# Shaping an antibody against RecX

How does an antibody grip a surface where oily side chains sit among charged ones? It has to cover the hydrocarbon without burying charges that have no partner. That was the problem posed by this largely helical site on the regulatory protein RecX from Thermotogae. All the structures and binding effects described here were computed, and none was measured.

The target sequence: MRKKNPINDALRLLKFRIRSEKEIYFRLKDKGYSDEEIKKTIEELKSKGFLDDEKFAYLYAYDSLTLKKKGPFLIKRELLNLGVDEYIIDDAISKVLSEVDIEQIKRELVKDMDARKAREYLYRRGFGGE

The starting antibody Fv: VH: QVQLQQSGPGLVKPSGTLSLTCAVSGASISFGVYLSWVRQSPGRGLEWIGGIFNLEITDYSPSLKSRVTMSVDQPKNQFSLHLTSVTAADTAVYYCARGQLEHQYWGQGTLVTVSS VL: DIQLTQSPSSLSVSVGDRVTITCRASQAIDDLLAWYQQKPGKAPKLLLYADYNLGSGVPSRFSGSGSGTDFTLTISSLQPEDFATYYCQHFDDGWFFGGGTKVEIK

The two are predicted to dock like this:
């Protein structure tokens, strides 16, 4: 008779990939849990260290820059859409930029392009203007 | 770079215990990380054995649960697999994996043969 | 438990062919589905997940589609490096793999 509980549903999602608090909220809401159940679940997962927007934002930004070659402006926009607080996003991006040579990534992305194409491409990728 | 190096014996006697270790370099095995063991017998598909999530939650395949134990040595950045009471049906290539999806890294694979 | 049935179990095809591989779930599943490529002697490699997200470094000739019980992996124009075995995987308190589809040279 009993189907699932919200903690187990959230853990299933997190085992598949890391996620923001907002993403977990809406996925549980889509499963029919009440706001009160969801809030309690999120607080429990945070207290146990399974959910952490600061760590999520850092990992998301690091992988977006180094694996997906996305610039900081695009990364910030995506993290805002994922519901991460702006100060958390700014801190995460700042930390990643202190650890990763962004100029080398930009150079590799555009090494076969003329200056005009390079500038436009980098802008679309979220690196801003050149 | 993240690398997973497997170690352990490639030959195990029937009724014995299969024991493998996976050493991770270049990344931690802690927050948000799913640590997994998977096996593949010759001519068969992939079979998940078990996983440890966030160093705290352990899941085992229902078919192996009574015989399998996974453990973590966090100071050494290693995790291990133990499968007891092995038979010829447990002969397979065993893989460890760290992480999920595009952040996933796999060990090189270890052929373990169960034979007298 | 949800079972994944892949079809076909093998294909004999030529470079340049369009390849379609199916994965059928025994009941409707959510978007926690992924596709893997495995070459002989190597560990599996992620191709895409949730039918839309290509793994790191995966060429755009790979695409996924489907929902509910029926999912497909498509290779739009097969390249020599694409001869491999392909697996679907659903996550539900574990990694549940399909039986695999071997793509071989004709």
């Amino acid at each position: 008779m009993r189907k699932k509980n919200p903690i187990n549903d959230a853990l299933r999602l997190l085992k598949f990939r890391i996620r923001s608090e907002k993403e977990i909220y809406f996925r549980l809401k889509d499963k029919g849990y009440s706001d009160e159940e969801i809030k309690k679940t999120i607080e429990e997962l945070k207290s146990k260290g399974f959910l952490d927007d600061e760590k999520f934002a850092y990992l998301y930004a690091y992988d977006s820059l180094t694996l997906k070659k996305k610039g900081p402006f695009l990364i910030k926009r995506e993290l805002l859409n994922l519901g991460v607080d702006e100060y958390i996003i700014d801190d995460a991006i700042s930390k990643v930029l202190s650890e990763v040579d962004i100029e080398q990534i930009k150079r590799e992305l555009v090494k076969d392009m003329d200056a005009r194409k390079a500038r436009e491409y980098l802008y679309r990728r979220g690196f801003g203007g050149e | 770079q993240v690398q997973l190096q497997q170690s352990g014996p490639g030959l195990v006697k029937p009724s014995g215990t299969l024991s493998l270790t996976c050493a991770v370099s270049g990344a931690s095995i802690s927050f948000g990380v799913y640590l997994s063991w998977v096996r593949q017998s010759p001519g068969r598909g992939l079979e998940w054995i078990g996983g440890i999530f966030n160093l705290e939650i352990t899941d085992y395949s229902p078919s192996l649960k009574s015989r399998v134990t996974m453990s973590v040595d966090q100071p050494k950045n290693q995790f291990s697999l133990h499968l007891t009471s092995v038979t010829a049906a447990d002969t397979a290539v065993y893989y460890c994996a760290r992480g999920q999806l595009e952040h996933q890294y796999w060990g090189q694979g270890t052929l373990v043969t169960v034979s007298s | 438990d949800i079972q994944l049935t892949q079809s076909p179990s093998s294909l004999s095809v030529s470079v340049g062919d369009r390849v379609t591989i199916t994965c059928r779930a025994s009941q409707a599943i959510d978007d926690l589905l992924a596709w893997y490529q495995q070459k002989p002697g190597k560990a599996p490699k992620l191709l895409l997940y949730a039918d839309y997200n290509l793994g790191s470094g995966v060429p755009s000739r790979f695409s996924g589609s489907g929902s509910g019980t029926d999912f497909t992996l498509t290779i739009s124009s097969l390249q020599p490096e694409d001869f491999a075995t392909y697996y679907c995987q659903h996550f539900d308190d574990g990694w549940f793999f399909g039986g695999g589809t071997k793509v071989e040279i004709k």

Residues are numbered sequentially along each chain, rather than by an antibody convention. Each trial made its swaps on the running best, initially the starting design.

## Trial 1: heavy E56W and E102D

Heavy E56 lay against target F50, and heavy E102 formed a salt bridge with target K68. Introduced into this binder, E56W and E102D were predicted to be neutral for binding, so the start stayed the running best. The tryptophan still touched F50 and the aspartate still reached K68, suggesting that both old roles remained filled.

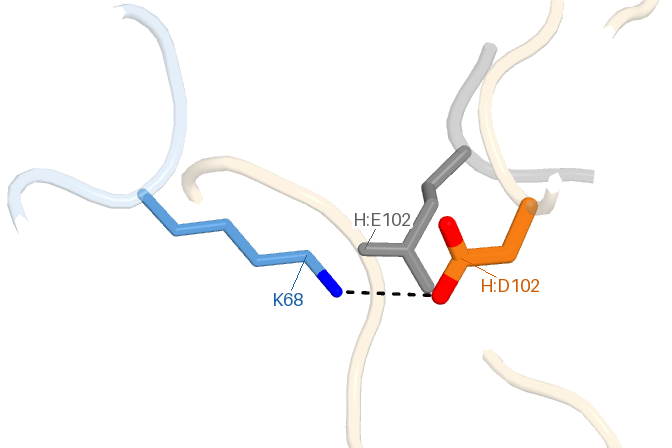
Heavy E102D beside target K68, with the old binder laid onto the new pose, the old side chain gray, the new one orange and the target blue. In every panel, a dashed line is a polar contact in that particular model; the text counts only contacts that most of the models share.

## Trial 2: heavy N54L and light L32I

Heavy N54 touched target F50 and hydrogen-bonded to the backbone of target G49, while light L32 covered target R12, L13 and F16. Predicted binding after these swaps was worse than that of the running best. Leucine kept F50 but could not make the hydrogen bond, and isoleucine, which branches nearer the backbone, lost F16. Either loss could have mattered.

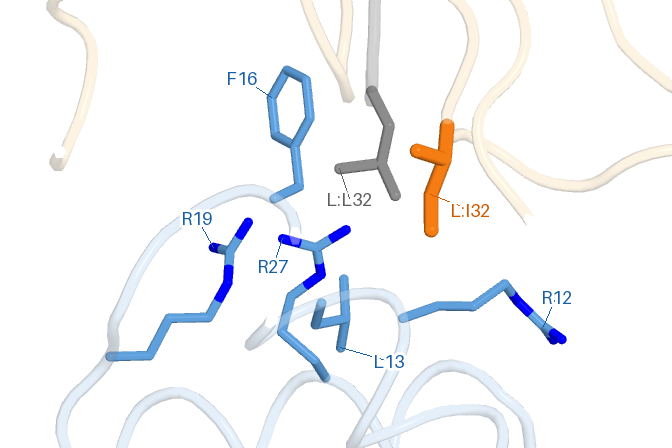
Light L32I with target R12, L13 and F16.

## Trial 3: heavy Y34I and light L32M

Heavy Y34 rested on target K15, and light L32 on target R12, L13 and F16. Given isoleucine and methionine in their places, the model expected essentially unaltered binding. The pose shifted and isoleucine only grazed K15, but methionine kept all of leucine's partners. Its flexible, oily chain apparently suited that patch.

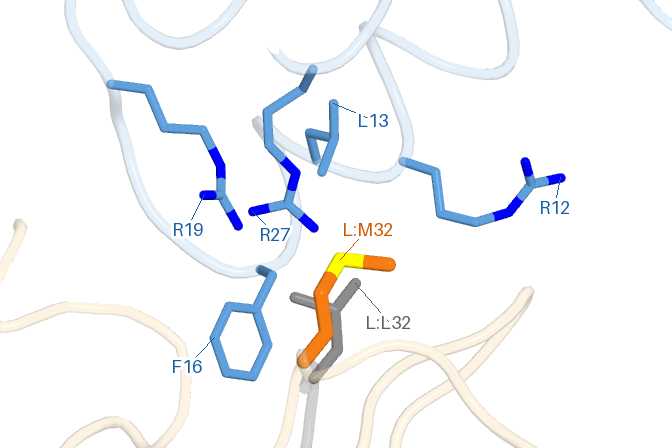
Light L32M with target R12, L13 and F16.

## Trial 4: heavy I57S and light D31L

Heavy I57 packed against target L11 and F50, and light D31 paired with target R27. Together, the swaps were a large setback for predicted binding. Serine scarcely reached F50, and leucine found no lasting partner. Giving up both hydrophobic cover and a salt bridge probably explained the drop.

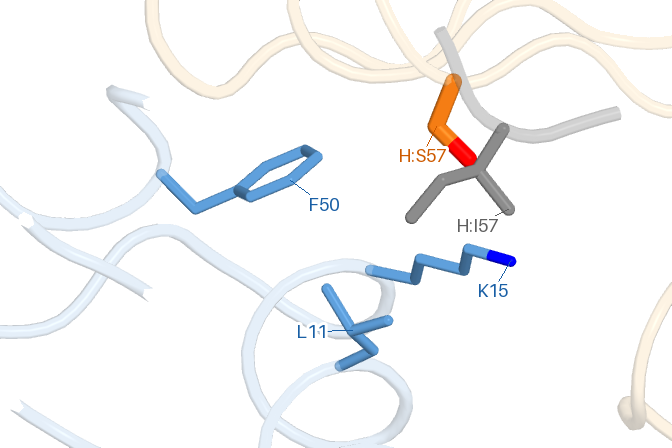
Heavy I57S with target L11, K15 and F50.

## Trial 5: heavy F53L and N54L

Heavy F53 spanned target L14, K15 and F50, next to the hydrogen bond from heavy N54 to target G49. With leucine at both positions, modelled binding fell below that of the running best. Heavy L53 lost F50, while heavy L54 touched it without bonding to G49. Oiliness alone seemed no substitute for a broad ring and an amide.

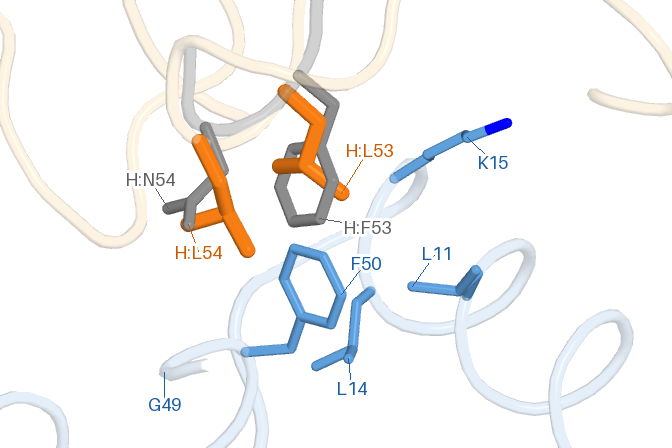
Heavy F53L and N54L with target L14, K15, G49 and F50.

## Trial 6: heavy I57S and light L32S

Heavy I57 covered target L11 and F50, and light L32 covered target R12, L13 and F16. Given serine at both, the model expected diminished binding. Heavy S57 hydrogen-bonded to target K15, and light S32 retained only F16. An exposed hydrogen bond competes with water, and this one likely could not repay the lost packing.

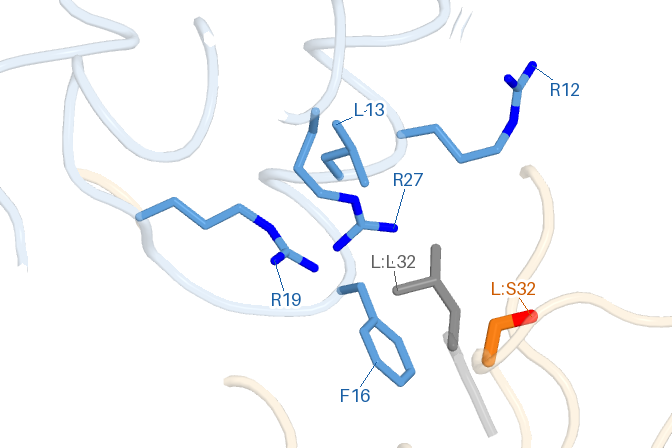
Light L32S with target R12, L13 and F16.

## Trial 7: heavy F53V and Q100W

Heavy F53 lay across target L14, K15 and F50. Heavy Q100 touched target K15 and F16 and hydrogen-bonded to the backbone of L14 and K15. These swaps were a severe setback for computed binding. In a shifted pose, valine kept only K15, while tryptophan settled against target I18, L59 and D63. The bulky newcomer apparently did not make up for the contacts lost.

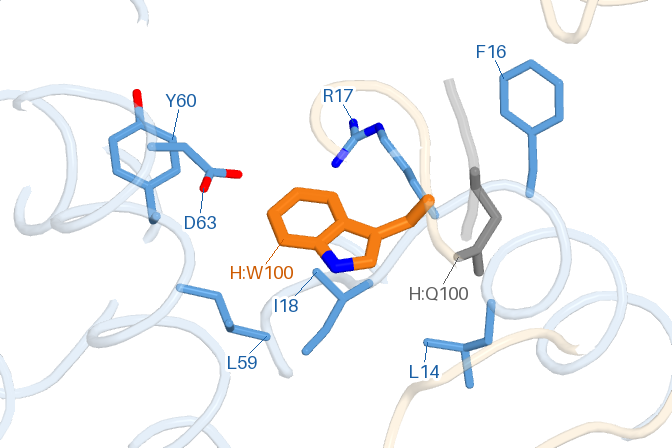
Heavy Q100W with target I18, L59 and D63.

## Trial 8: heavy E102F and light D30E

Both old residues made salt bridges, heavy E102 with target K68 and light D30 with target R12. Predicted binding after the swaps was better, and this design became the running best.

Phenylalanine packed against target Y60, D63 and K68, its backbone hydrogen-bonding to D63, while the longer light E30 switched to target K31. Heavy Q100 gave up its bonds to the target backbone at L14 and K15 and met target L59, and heavy L101 gained target I18 and Y60. Broader packing may have helped, though neither swap was tested alone.

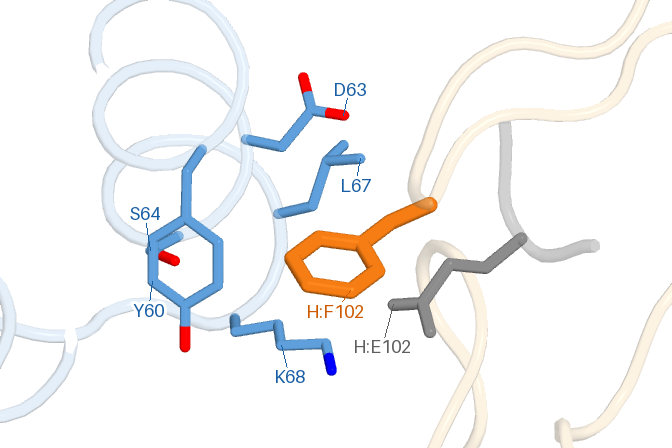
Heavy E102F with target Y60, D63 and K68.

## Trial 9: heavy F31K and Y34R

Heavy F31 now leaned on target G49, D52 and K55, and heavy Y34 on target K15. Given lysine and arginine there, the model expected weaker binding. Lysine hydrogen-bonded to the backbone of target K48, and arginine just brushed target K15 and F16. Trading rings for positive charges probably suited this lysine-rich surface poorly.

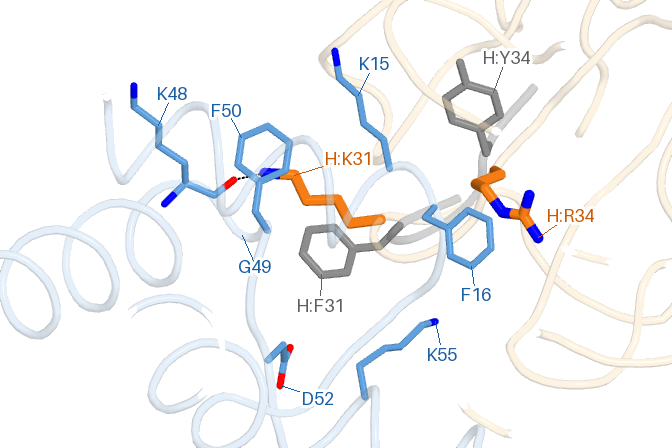
Heavy F31K and Y34R with target K15, F16, K48 and K55.

## Trial 10: heavy F102E and H103Q

Heavy F102 lay against target Y60, D63 and K68, while heavy H103 touched target L67 and hydrogen-bonded to D63. Introduced together, the swaps improved predicted binding and were carried forward in a new running best.

Glutamate restored the K68 salt bridge, glutamine touched only L67, and heavy F31 gained target L51. The contacts did not readily explain the improvement. They did show that the design could do without a ring at heavy 102.

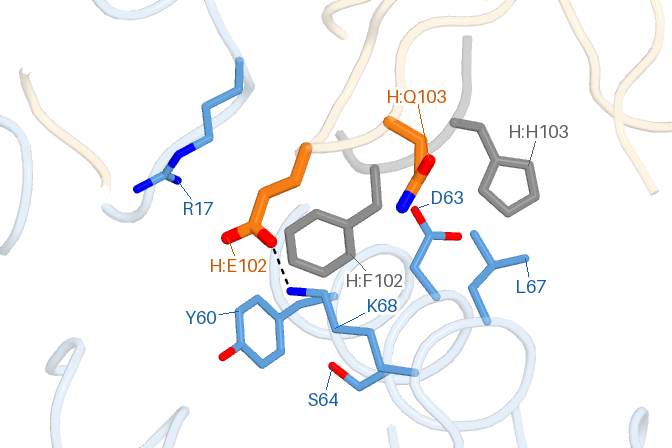
Heavy F102E and H103Q with target Y60, D63, L67 and K68.

## Trial 11: heavy N54F and Q100N

Heavy N54 still bonded to target G49. Heavy Q100 now touched target I18 and L59, with a hydrogen bond between its backbone and that of I18. Computed binding after the swaps was far worse than that of the running best.

Phenylalanine met target L14 and F50 but lost the G49 bond, and the shorter asparagine turned to target K15 and F16. Heavy F53 and E56 lost F50, and heavy I57 lost target L11, suggesting that the new ring disturbed its whole loop.

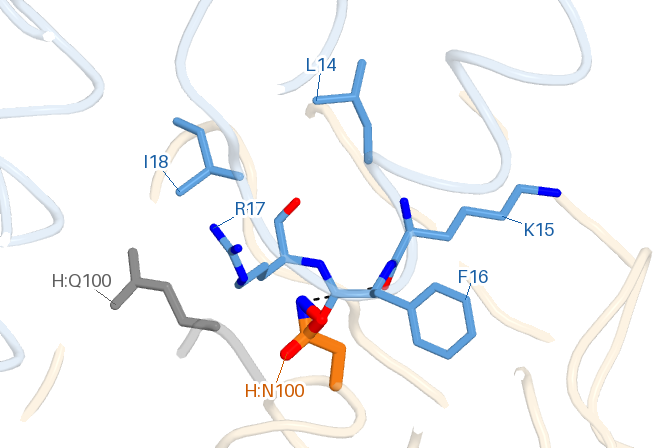
Heavy Q100N with target K15, F16 and I18, the old binder laid onto the new pose.

## Trial 12: heavy N54Y and E102V

Heavy N54 held the backbone of target G49, and heavy E102 paired with target K68. Given tyrosine and valine, the model expected greatly diminished binding. Tyrosine only packed against target F50, and valine against target D63. Since an earlier design had fared well without the K68 bridge, the missing G49 bond was the likelier cause, though this remained unproven.

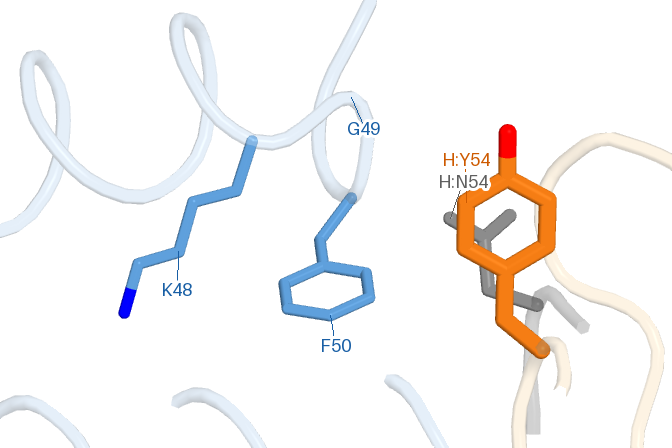
Heavy N54Y with target K48, G49 and F50.

## Trial 13: light E30D and L33F

Light E30 paired with target K31, while light L33 had no consistent contact with the target. These swaps were a neutral change for modelled binding, and the running best stood. Aspartate returned to target R12, and phenylalanine barely met target F16. Either acid at light 30 seemed able to find a positive partner.

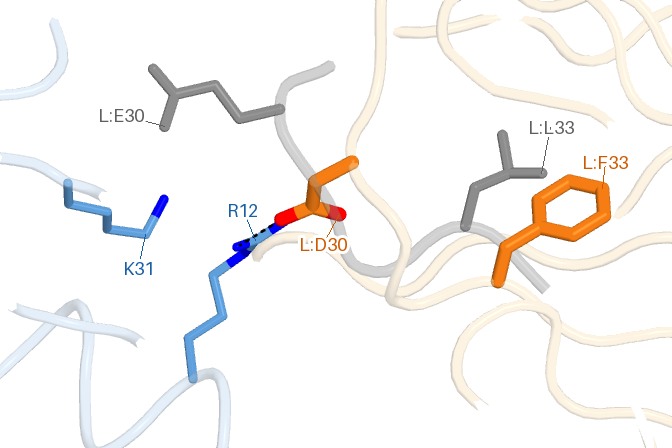
Light E30D and L33F with target R12 and K31.

## Trial 14: heavy N54K and light D31V

Heavy N54 bonded to target G49, and light D31 now bridged both target R27 and K31. Predicted binding after the swaps was far below that of the running best. Lysine merely touched target F50, valine made no steady contact, and heavy F31 lost target I18, L51 and D52. Removing polar anchors from both chains probably loosened the fit.

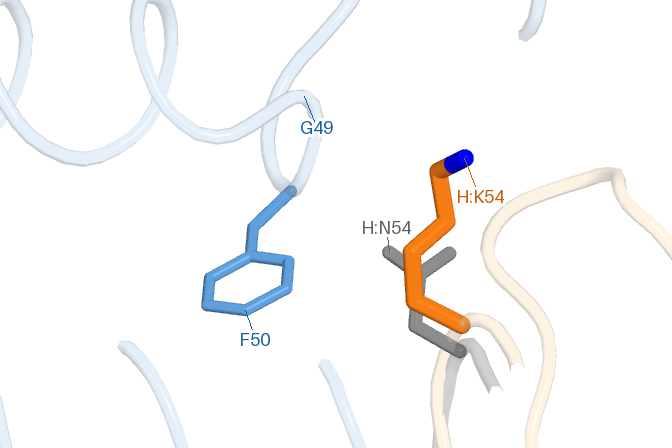
Heavy N54K with target G49 and F50.

## Trial 15: heavy F53V and light E30Y

Heavy F53 covered target L14, K15 and F50, and light E30 paired with target K31. Given valine and tyrosine, the model expected much poorer binding. It could not place the antibody with confidence, so no new contacts could be read. Lost packing and a lost charge were both plausible causes.

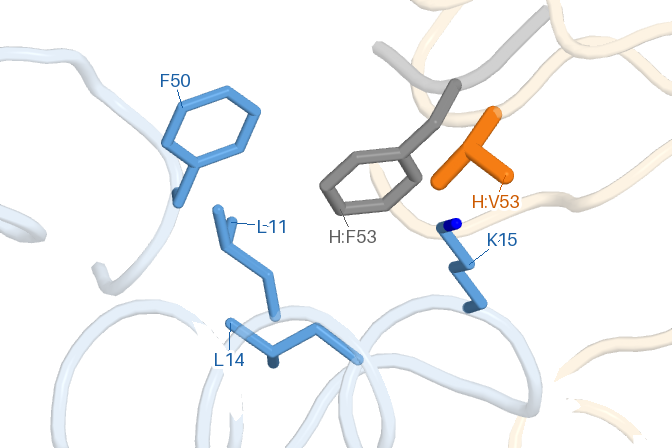
Heavy F53V with target L14, K15 and F50.

## Trial 16: heavy F53I and light Y49V

Heavy F53 spanned target L14, K15 and F50, while light Y49, a framework residue, touched target F16. The swaps were a setback for predicted binding. Isoleucine kept L14 and F50 but lost K15, and valine still reached F16. Like leucine and valine at heavy 53, isoleucine seemed too small to cover the whole patch.

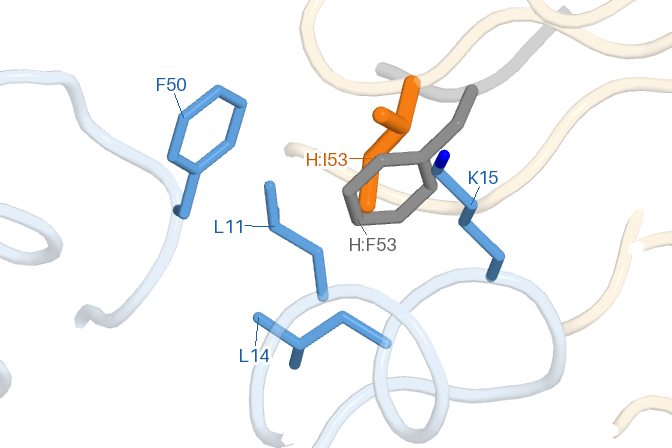
Heavy F53I with target L14, K15 and F50.

## Trial 17: heavy L101R and light L32I

Heavy L101 sat against target I18, Y60 and D63, and light L32 against target R12, L13 and F16. Modelled binding after the swaps was worse than that of the running best. Arginine kept leucine's partners, added target L59 and formed a salt bridge with D63, but came close to the positive target K68. Isoleucine retained only F16. Repulsion or thinner packing may have outweighed the new bridge.

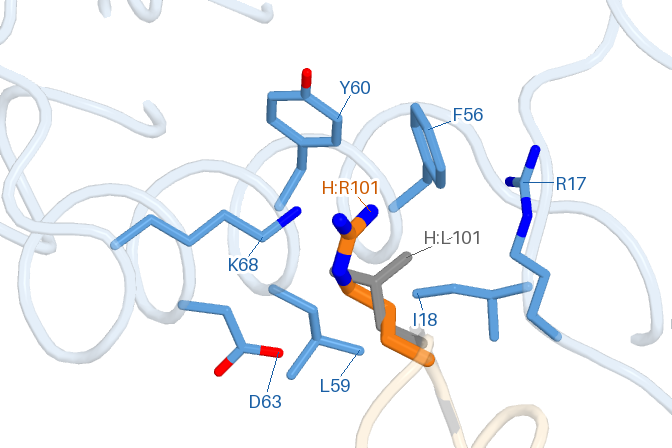
Heavy L101R with target I18, Y60, D63 and K68.

## What this target wants from a binder

The overall best was the design from trial 10, with a confidently modelled interface and far better predicted binding than the start. Because heavy 102 had returned to glutamate, it differed only by heavy H103Q and light D30E.

Its sequence: VH: QVQLQQSGPGLVKPSGTLSLTCAVSGASISFGVYLSWVRQSPGRGLEWIGGIFNLEITDYSPSLKSRVTMSVDQPKNQFSLHLTSVTAADTAVYYCARGQLEQQYWGQGTLVTVSS VL: DIQLTQSPSSLSVSVGDRVTITCRASQAIEDLLAWYQQKPGKAPKLLLYADYNLGSGVPSRFSGSGSGTDFTLTISSLQPEDFATYYCQHFDDGWFFGGGTKVEIK

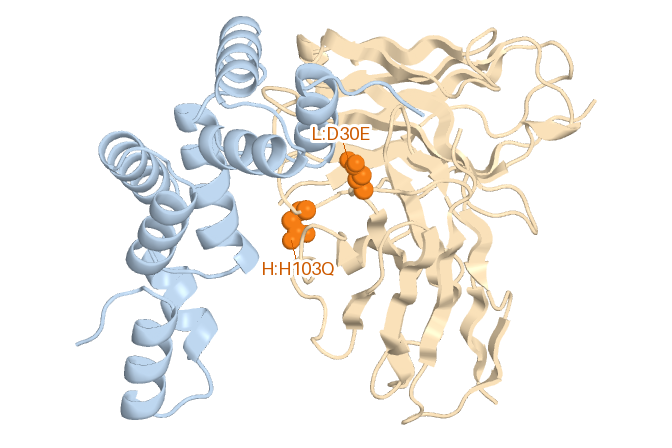
The final complex, with the target pale blue, the binder pale orange and the side chains that differ from the start as orange spheres.

The swaps came in pairs, so the lessons for single positions remained inferences. Around target L11, L14 and F50, the predictions favored phenylalanine at heavy 53, isoleucine at heavy 57 and asparagine at heavy 54, bonded to the target's G49 backbone. Every design that replaced one of these fared worse.

They also favored hydrophobic cover nearby: phenylalanine at heavy 31, leucine at heavy 101, and leucine or methionine at light 32 over target R12, L13 and F16. Glutamine was preferred at heavy 100, and at heavy 103 it accompanied the best result.

Acids suited the target's positive side chains, especially aspartate at light 31 for R27 and K31, with either acid at light 30. Heavy D59 and light D92 and D93 also made salt bridges but were never varied. Heavy 56 and 102 allowed some latitude.

The predictions argued against shrinking the hydrophobic anchors, stripping acids from light 30 and 31, and adding positive charge near the target's lysines, even where a new polar contact formed.